# Fitting a minibinder to a greasy, charged patch on TsaE

How do you cover an oily patch of protein when charges surround it? That is the problem posed by this site on TsaE, the tRNA threonylcarbamoyladenosine biosynthesis protein of *Leptospira ryugenii*. Phenylalanines and leucines lie among glutamates, an arginine and a polar strand, so a binder has to bury nonpolar surface without leaving polar groups unpartnered.

Target sequence: MNEVHILASEADFQKVSSAFQNYLDNILKVTDTVCFLLSGHMGAGKTTFVREILKSMGSKDQVNSPTFNLHQTYEAKNTIIHHFDLYRIHEEEEIFQLGFEELWGKEGISFIEWWDRASHLLPKEHCYEILIYSNHPEVREYIFREKKL

Starting design, a helical minibinder of 76 residues: PSLEELAGEAQRQIRLMYDAARRRLPLMREDLKEHGVSPAESARIIRQFLDNFGGVLRRRFGPEVARAIVEALEQQ

Here is the predicted structure of the unmutated complex.
């Protein structure tokens, strides 16, 4: 799939969510499951991206950051959506022991923040990276691309 | 692999998952306290962890195992 590049302000996030939903729809034509690996500095907008995407997909759940509880589950459009934040996990072994990798590439859609903490547990297929750059005061750059592992 | 080998592996995995969650819970409580999270919000976050972990167990081992393990974790 071709890379997608989007420049958008916070007020113009519907441009990002529309592009993401089109990107996701194309992925789901060939697979039932996908991992989105969120990349960006702390504060770049990773959690906000997931929250706004879930809202745009029609989730009525209050979306809270999973930083403390590591994993949160949502439903939208008859799809199970998982959101992981691995920031507080020190060892890849703990991620394996908690069973998180049993979901990755096997059930629904997973959004994974701080995914480099679990590089060896990620599936070799159906992984995509979402890069978020906040290099300007009011504009962020969003990049969607395949992740070859 | 025989049925006996599969059952033994399942039991080992269930124990590993239980022990991991049992070790994670006090760390989570400590982190919540250190960050000034209210008792009500902390209880909600802990419940969310247990519900989601129960979901992983249910997917792998069925609802009876998931319920038993989550109940054991709640009694800590």
């Amino acid at each position: 799939m071709n890379e997608v590049h989007i420049l958008a302000s916070e007020a113009d996030f519907q441009k990002v969510s529309s592009a993401f939903q089109n990107y996701l729809d194309n992925i789901l034509k060939v697979t039932d499951t996908v991992c989105f690996l969120l990349s960006g500095h702390m504060g770049a907008g990773k959690t906000t991206f997931v929250r706004e995407i879930l809202k745009s997909m029609g989730s009525k759940d209050q979306v809270n950051s999973p930083t403390f509880n590591l994993h949160q589950t949502y439903e939208a459009k008859n799809t199970i959506i998982h959101h992981f934040d691995l920031y507080r996990i020190h060892e890849e072994e703990e991620i394996f022991q908690l069973g998180f990798e049993e979901l990755w590439g096997k059930e629904g859609i997973s959004f994974i923040e701080w995914w480099d903490r679990a590089s060896h547990l990620l599936p070799k297929e159906h992984c995509y990276e979402i890069l978020i750059y906040s290099n300007h005061p009011e504009v962020r750059e969003y990049i969607f691309r395949e992740k070859k592992l | 692999p025989s049925l006996e080998e599969l059952a033994g592996e399942a039991q080992r995995q269930i124990r590993l998952m239980y022990d991991a969650a049992r070790r994670r819970l006090p760390l989570m409580r400590e982190d919540l306290k250190e960050h000034g999270v209210s008792p009500a919000e902390s209880a909600r976050i802990i419940r969310q962890f247990l519900d989601n972990f129960g979901g992983v167990l249910r997917r792998r081992f069925g609802p009876e195992v998931a319920r038993a393990i989550v109940e054991a974790l709640e009694q800590q």

All structures and outcomes here come from computer prediction, and none is measured in the lab. Each round mutates the best design so far, called the parent, and is judged against it.

## Round 1: M28T

What does a threonine do in the binder's first helix? With M28T, predicted affinity falls sharply. Methionine rests against target F68 and N69, and threonine keeps those contacts while adding a hydrogen bond to the F68 backbone. Binder R23 and R59 lose hydrogen bonds, but other contacts form, so the drop has no clear explanation.

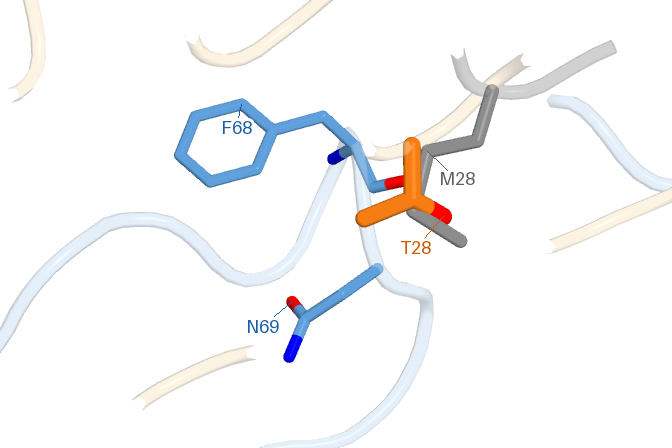
M28T beside target F68 and N69, with the old side chain gray, the new one orange and target residues blue. Dashes in these pictures mark polar contacts in a single prediction; the text follows the consensus of the predictions, so the two can differ.

## Round 2: A20L+R23E+R59D+R60A

What if three arginines and an alanine change together? A20L+R23E+R59D+R60A is expected to be a far weaker binder, and it cannot be placed reliably on the target. In the parent, A20 and R23 meet target Q97, while R59 and R60 reach the area of target E102 and E107. Adding acids near this acidic surface may cause repulsion, though no mutation is tested alone.

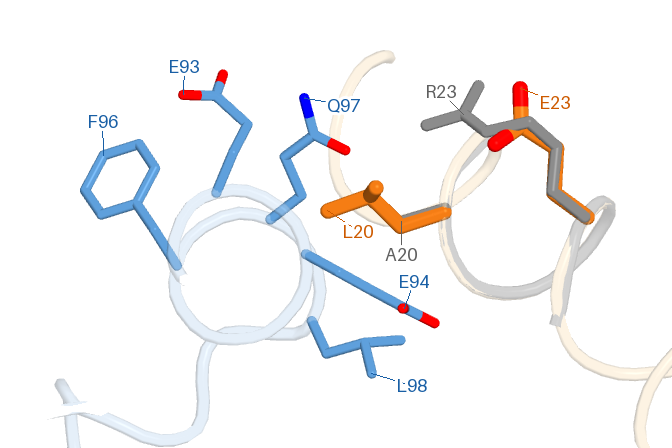
A20L and R23E, laid onto the parent's pose, near target E94, Q97 and L98.

## Round 3: M28W+D31W+V37I+I45H

How do larger side chains fare around target F68? M28W+D31W+V37I+I45H is predicted to impair binding greatly. The binder sits differently: its W31 lies against target L70, I89 and L98, where D31 had a salt bridge to target R88. Binder H45 hydrogen-bonds to target N69, but W28 and I37 only graze the surface. The added bulk may not fit the original arrangement.

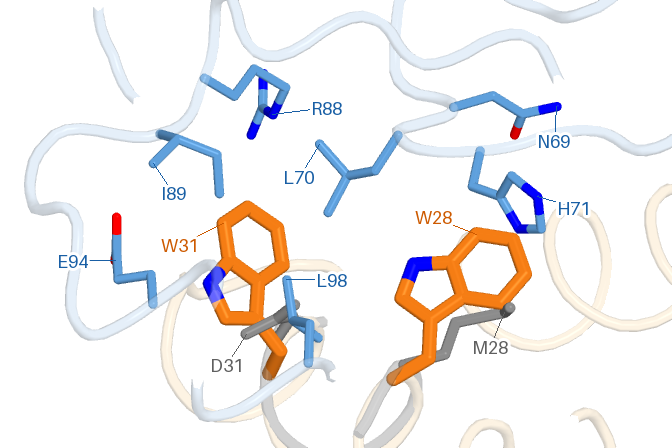
D31W and M28W near target L70, R88 and L98, with the parent laid onto the variant's pose.

## Round 4: L16A+M17E+L32V+N52S

And three shorter side chains plus a new acid? Predicted affinity decreases steeply with L16A+M17E+L32V+N52S. Binder positions 16 and 17 remain marginal contacts, and V32 still meets target F68. In the second helix, S52 holds target H71 but lacks asparagine's hydrogen bond to target T73, one possible contributor to the loss.

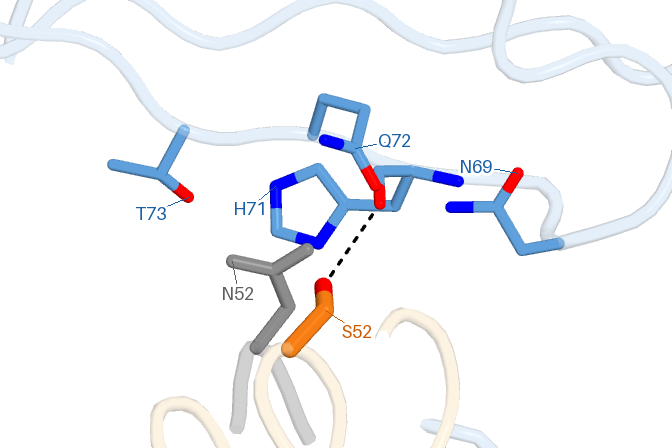
N52S beside target H71, Q72 and T73.

## Round 5: R59F

What happens when a ring replaces a charge in the second helix? R59F is predicted to improve binding, and this variant becomes the parent. Arginine forms a salt bridge with target E107 and hydrogen bonds to the backbone of target E102 and K106. Phenylalanine instead nestles against target L103, K106 and E107. Covering the leucine and the carbon portions of its charged neighbors is plausibly worth more than polar bonds that compete with water.

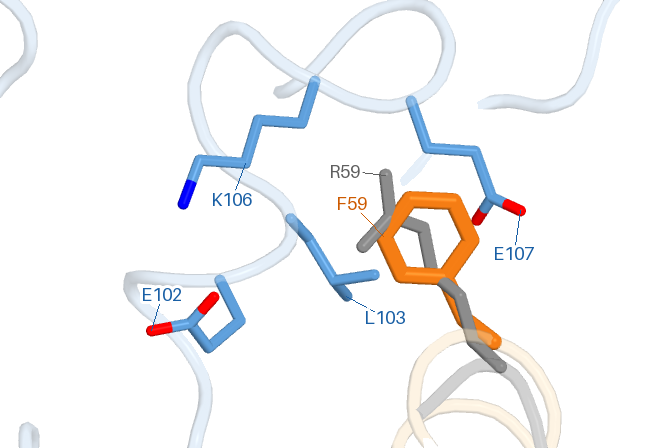
R59F among target E102, L103, K106 and E107.

## Round 6: D31S+F59I

Can serine and isoleucine stand in for aspartate and phenylalanine? D31S+F59I is expected to hurt binding. Binder S31 offers target R88 a hydrogen bond in place of a salt bridge, and I59 only brushes target L103 and E107, which the ring covered. Either change could be responsible.

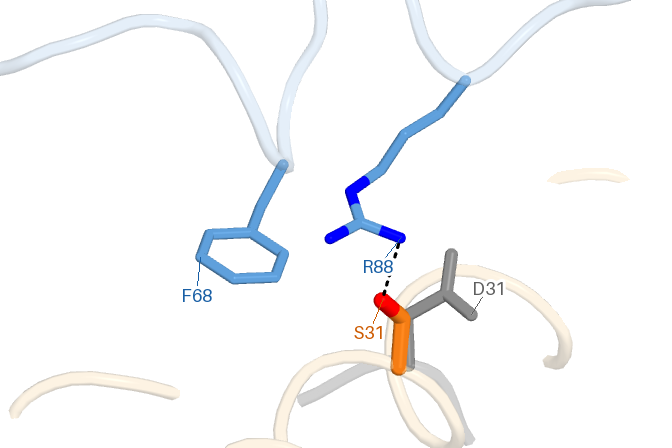
D31S beside target F68 and R88.

## Round 7: A20L+A21S+D31N+Q48L

What about enlarging two alanines while changing two polar residues? A20L+A21S+D31N+Q48L makes predicted affinity fall a long way, and no dependable pose emerges. Binder A20 sits against target Q97 and L98, so leucine may crowd them, and N31 lacks the charge that pairs with target R88. Binder A21 and Q48 have only glancing contacts to lose. Without a pose, the cause remains a guess.

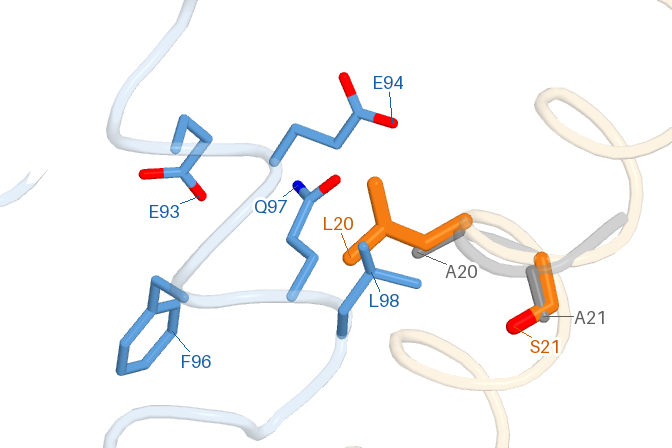
A20L and A21S, laid onto the parent's pose, near target Q97 and L98.

## Round 8: M17Y+Q48Y

What do tyrosines bring to two lightly engaged positions? M17Y+Q48Y is expected to be a weaker binder. Yet its Y17 settles against target G99, and its Y48 touches target Q72 and hydrogen-bonds to target N64. These contacts do not explain the decline, a reminder that touching more of the target is no guarantee.

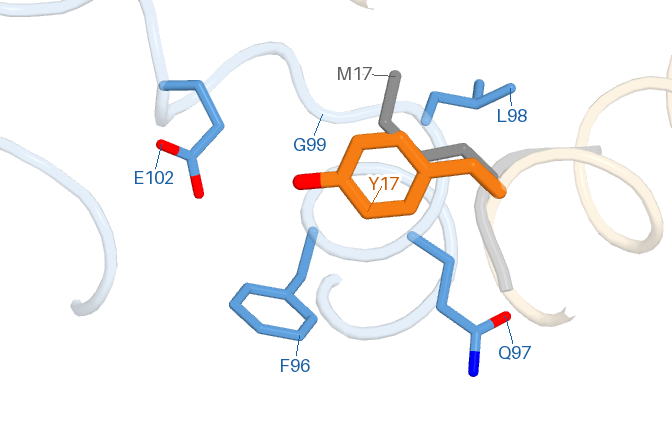
M17Y near target Q97, L98 and G99.

## Round 9: L16I+H35E

How does an acid near target R88 fare, together with a leucine-to-isoleucine swap? Predicted affinity rises with L16I+H35E, and both mutations carry forward. Binder E35 keeps histidine's contact with target F68 and adds a salt bridge to R88. Binder I16 fits more closely against target Q97, and the binder's loop residue V37 closes in on F68. The charge pair is an appealing explanation, but the closer packing may contribute too.

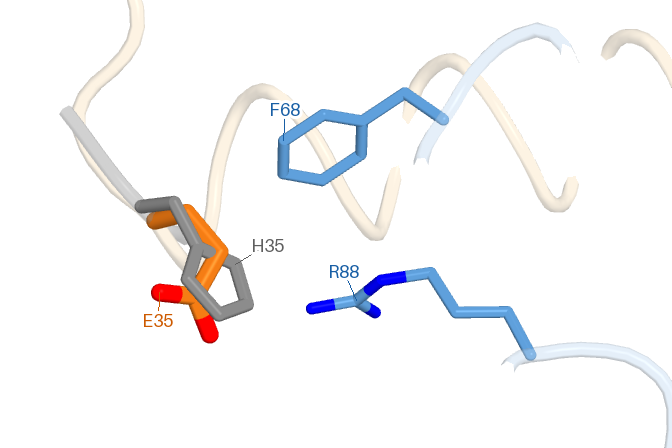
H35E beside target F68 and R88.

## Round 10: D31E+V37Q

Do a longer acid and a polar loop residue matter? D31E+V37Q leaves predicted affinity about the same, so the parent stays. Binder E31 preserves the salt bridge to target R88, while Q37 mostly gives up valine's contact with target F68. Charge seems to matter more than length at position 31.

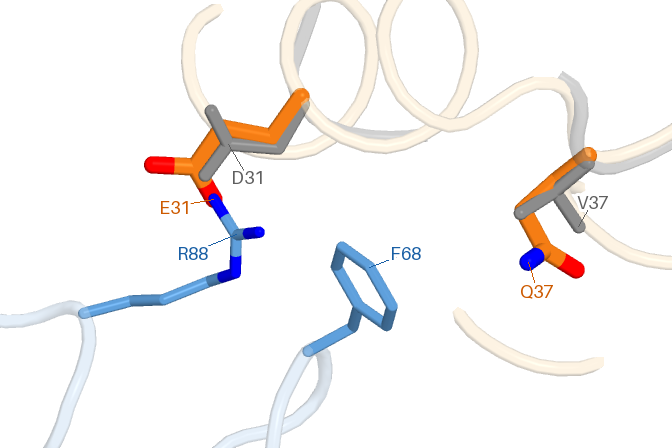
D31E and V37Q near target F68 and R88.

## Round 11: M28T

How does this threonine behave in the updated parent? M28T is again predicted to impair binding severely. The parent's methionine lies against target F68 and N69, but this time the variant has no trustworthy placement. A small polar side chain appears to suit this spot poorly in both backgrounds.

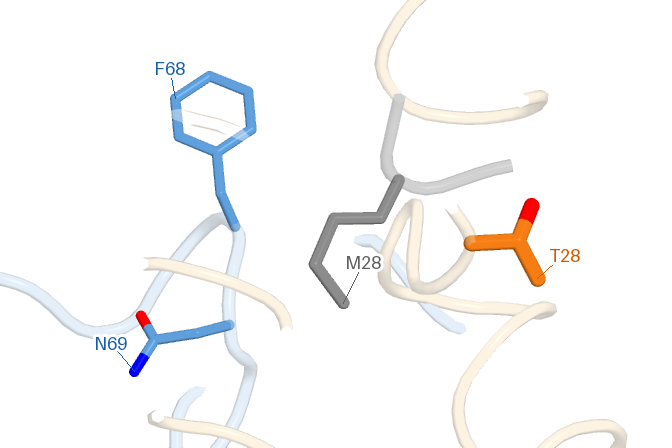
M28T, laid onto the parent's pose, beside target F68 and N69.

## Round 12: F49W+V56L

What follows from enlarging two hydrophobic residues in the second helix? F49W+V56L is expected to hurt binding badly. Binder W49 adds a hydrogen bond to the backbone of target N69, and L56 reaches beyond target G99 to F100 and L103. However, binder V37 and I45 lose target F68, and F59 loses target K106. The extra bulk may wedge the neighboring contacts apart.

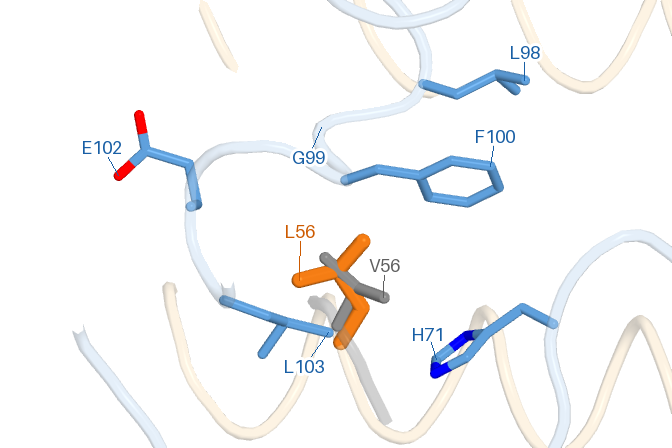
V56L near target G99, F100 and L103.

## Round 13: D51N

Does neutralizing an acid in the second helix make a difference? Predicted affinity holds roughly steady with D51N, which is not kept. Neither side chain makes lasting contact with the target, which probably explains why.

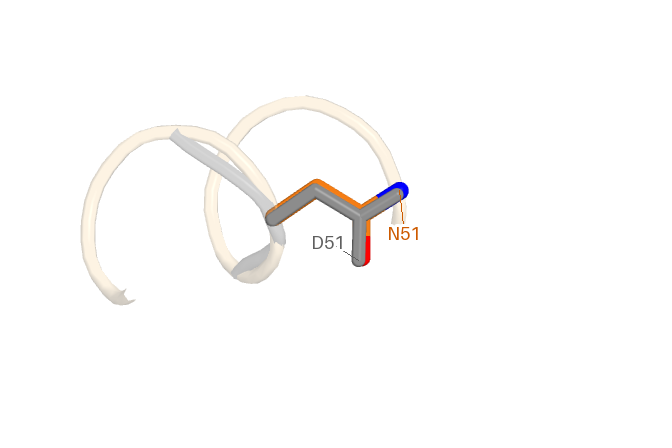
D51N, with no target residue close enough to draw.

## Round 14: R24L+E35A+F53Y+R60H

What if three charged residues are replaced and a ring gains a hydroxyl? R24L+E35A+F53Y+R60H is expected to be a much weaker binder. Binder positions 24, 35 and 60 lose their salt bridges to target E94, R88 and E102, respectively. In exchange, L24 reaches target L98, and Y53 and H60 hydrogen-bond to the target backbone. That looks like poor compensation, though the individual costs cannot be separated.

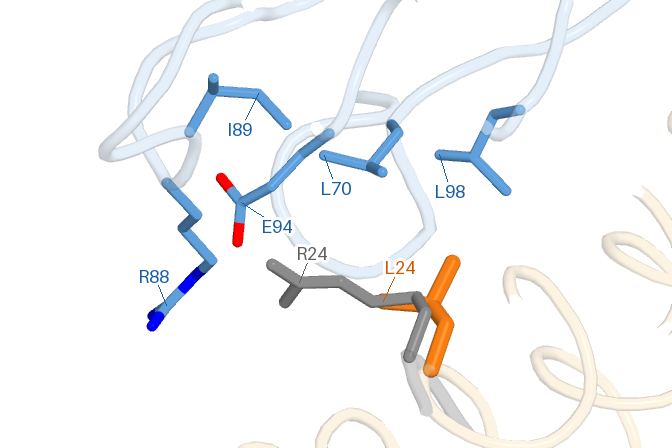
R24L near target L70, E94 and L98.

## Round 15: E74R

What does a charge reversal do in the binder's third helix? E74R has essentially no effect on predicted affinity, and the parent is retained. Neither glutamate nor arginine engages the target consistently from here.

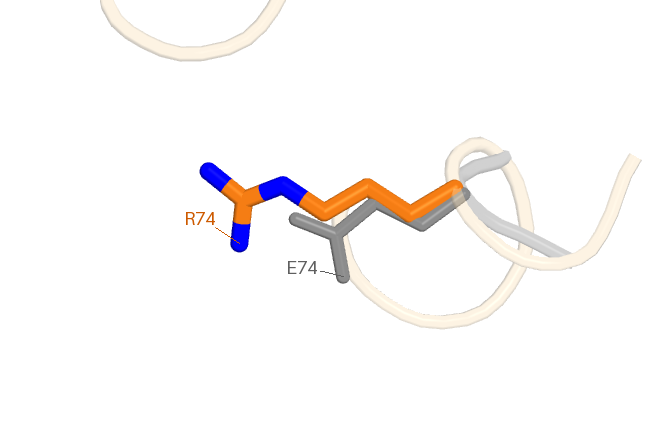
E74R, with no target residue near enough to show.

## Round 16: Q13R+R22K+M28I+A72E

How do four changes across the first and third helices add up? Predicted affinity increases with Q13R+R22K+M28I+A72E, making it the new parent. Binder Q13 has no persistent contact, whereas R13 forms salt bridges with target E101 and E102, leans on target F96 and hydrogen-bonds to its backbone. Binder K22 and E72 stay off the interface, and I28 only skims target F68, making less contact than methionine. R13 is thus the likeliest source of the gain, though it is not tested alone.

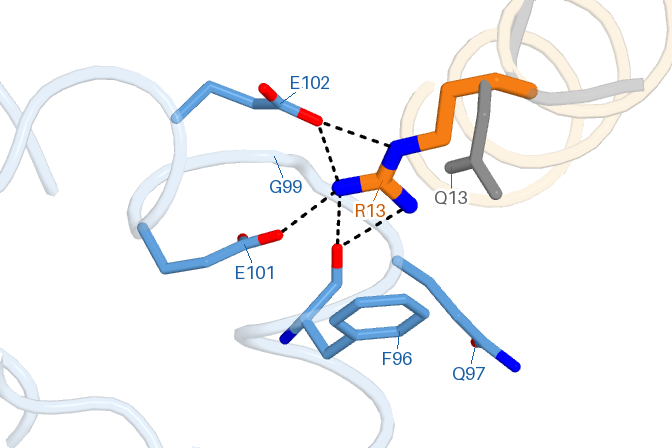
Q13R near target F96, E101 and E102.

## Round 17: R13Q+N52I

What if glutamine returns and an asparagine turns hydrophobic? With R13Q+N52I, predicted affinity falls heavily, so the parent stays. Binder Q13 loses the arginine's contacts. Binder I52 touches target H71 and F100, but its side chain cannot reproduce asparagine's hydrogen bonds to target H71, Q72 and T73. Both losses plausibly count.

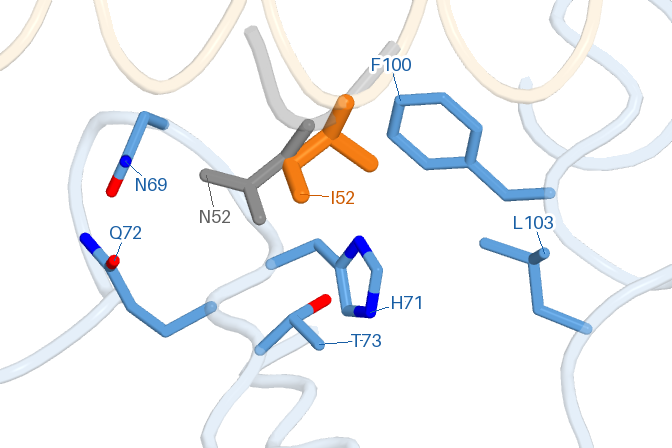
N52I beside target H71, Q72, T73 and F100.

## The final design: Q13R+L16I+R22K+M28I+H35E+R59F+A72E

The best design combines the mutations of rounds 5, 9 and 16, and it is expected to be a far stronger binder than the starting design.

Final sequence: PSLEELAGEAQRRIRIMYDAAKRRLPLIREDLKEEGVSPAESARIIRQFLDNFGGVLRFRFGPEVARAIVEELEQQ

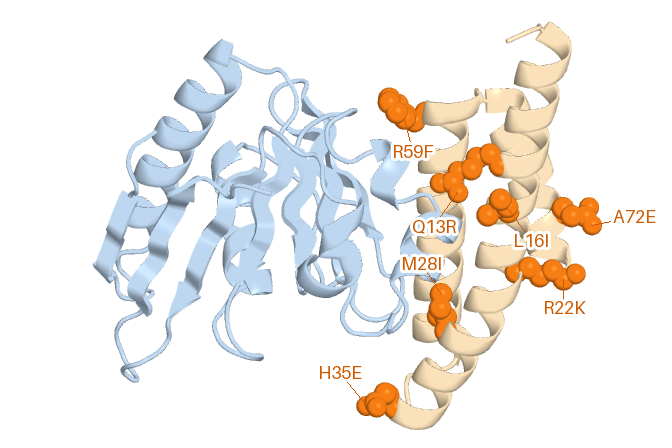
The final complex, with the target pale blue, the binder pale orange and side chains that differ from the start as orange spheres.

## What this target wants from a binder

The predictions favor complementary charges around a nonpolar core. Acids at binder positions 31 and 35 pair with target R88, and either aspartate or glutamate appears to serve at 31. Arginines at binder positions 13, 24 and 60 face the target's acidic residues E94, E101 and E102. Along the target's H71 to T73 strand, the favored partner is binder N52, whose amide can both donate and accept hydrogen bonds.

In the modelled core, binder L32, V37 and I45 surround target F68, and binder F49 meets target N69. Binder I16, M17, A20, F53 and V56 cover target Q97 to G99. At binder position 59, a phenylalanine against target L103 is preferred even to a salt-bridging arginine. Position 28 seems to want a medium-sized nonpolar residue, such as methionine or isoleucine.

The clearest thing to avoid is threonine at binder position 28. With less certainty, because the mutations come in groups, the predictions also disfavor stripping the salt bridges to target R88, E94 and E102, replacing binder N52, and adding bulk at binder positions 20, 49 and 56.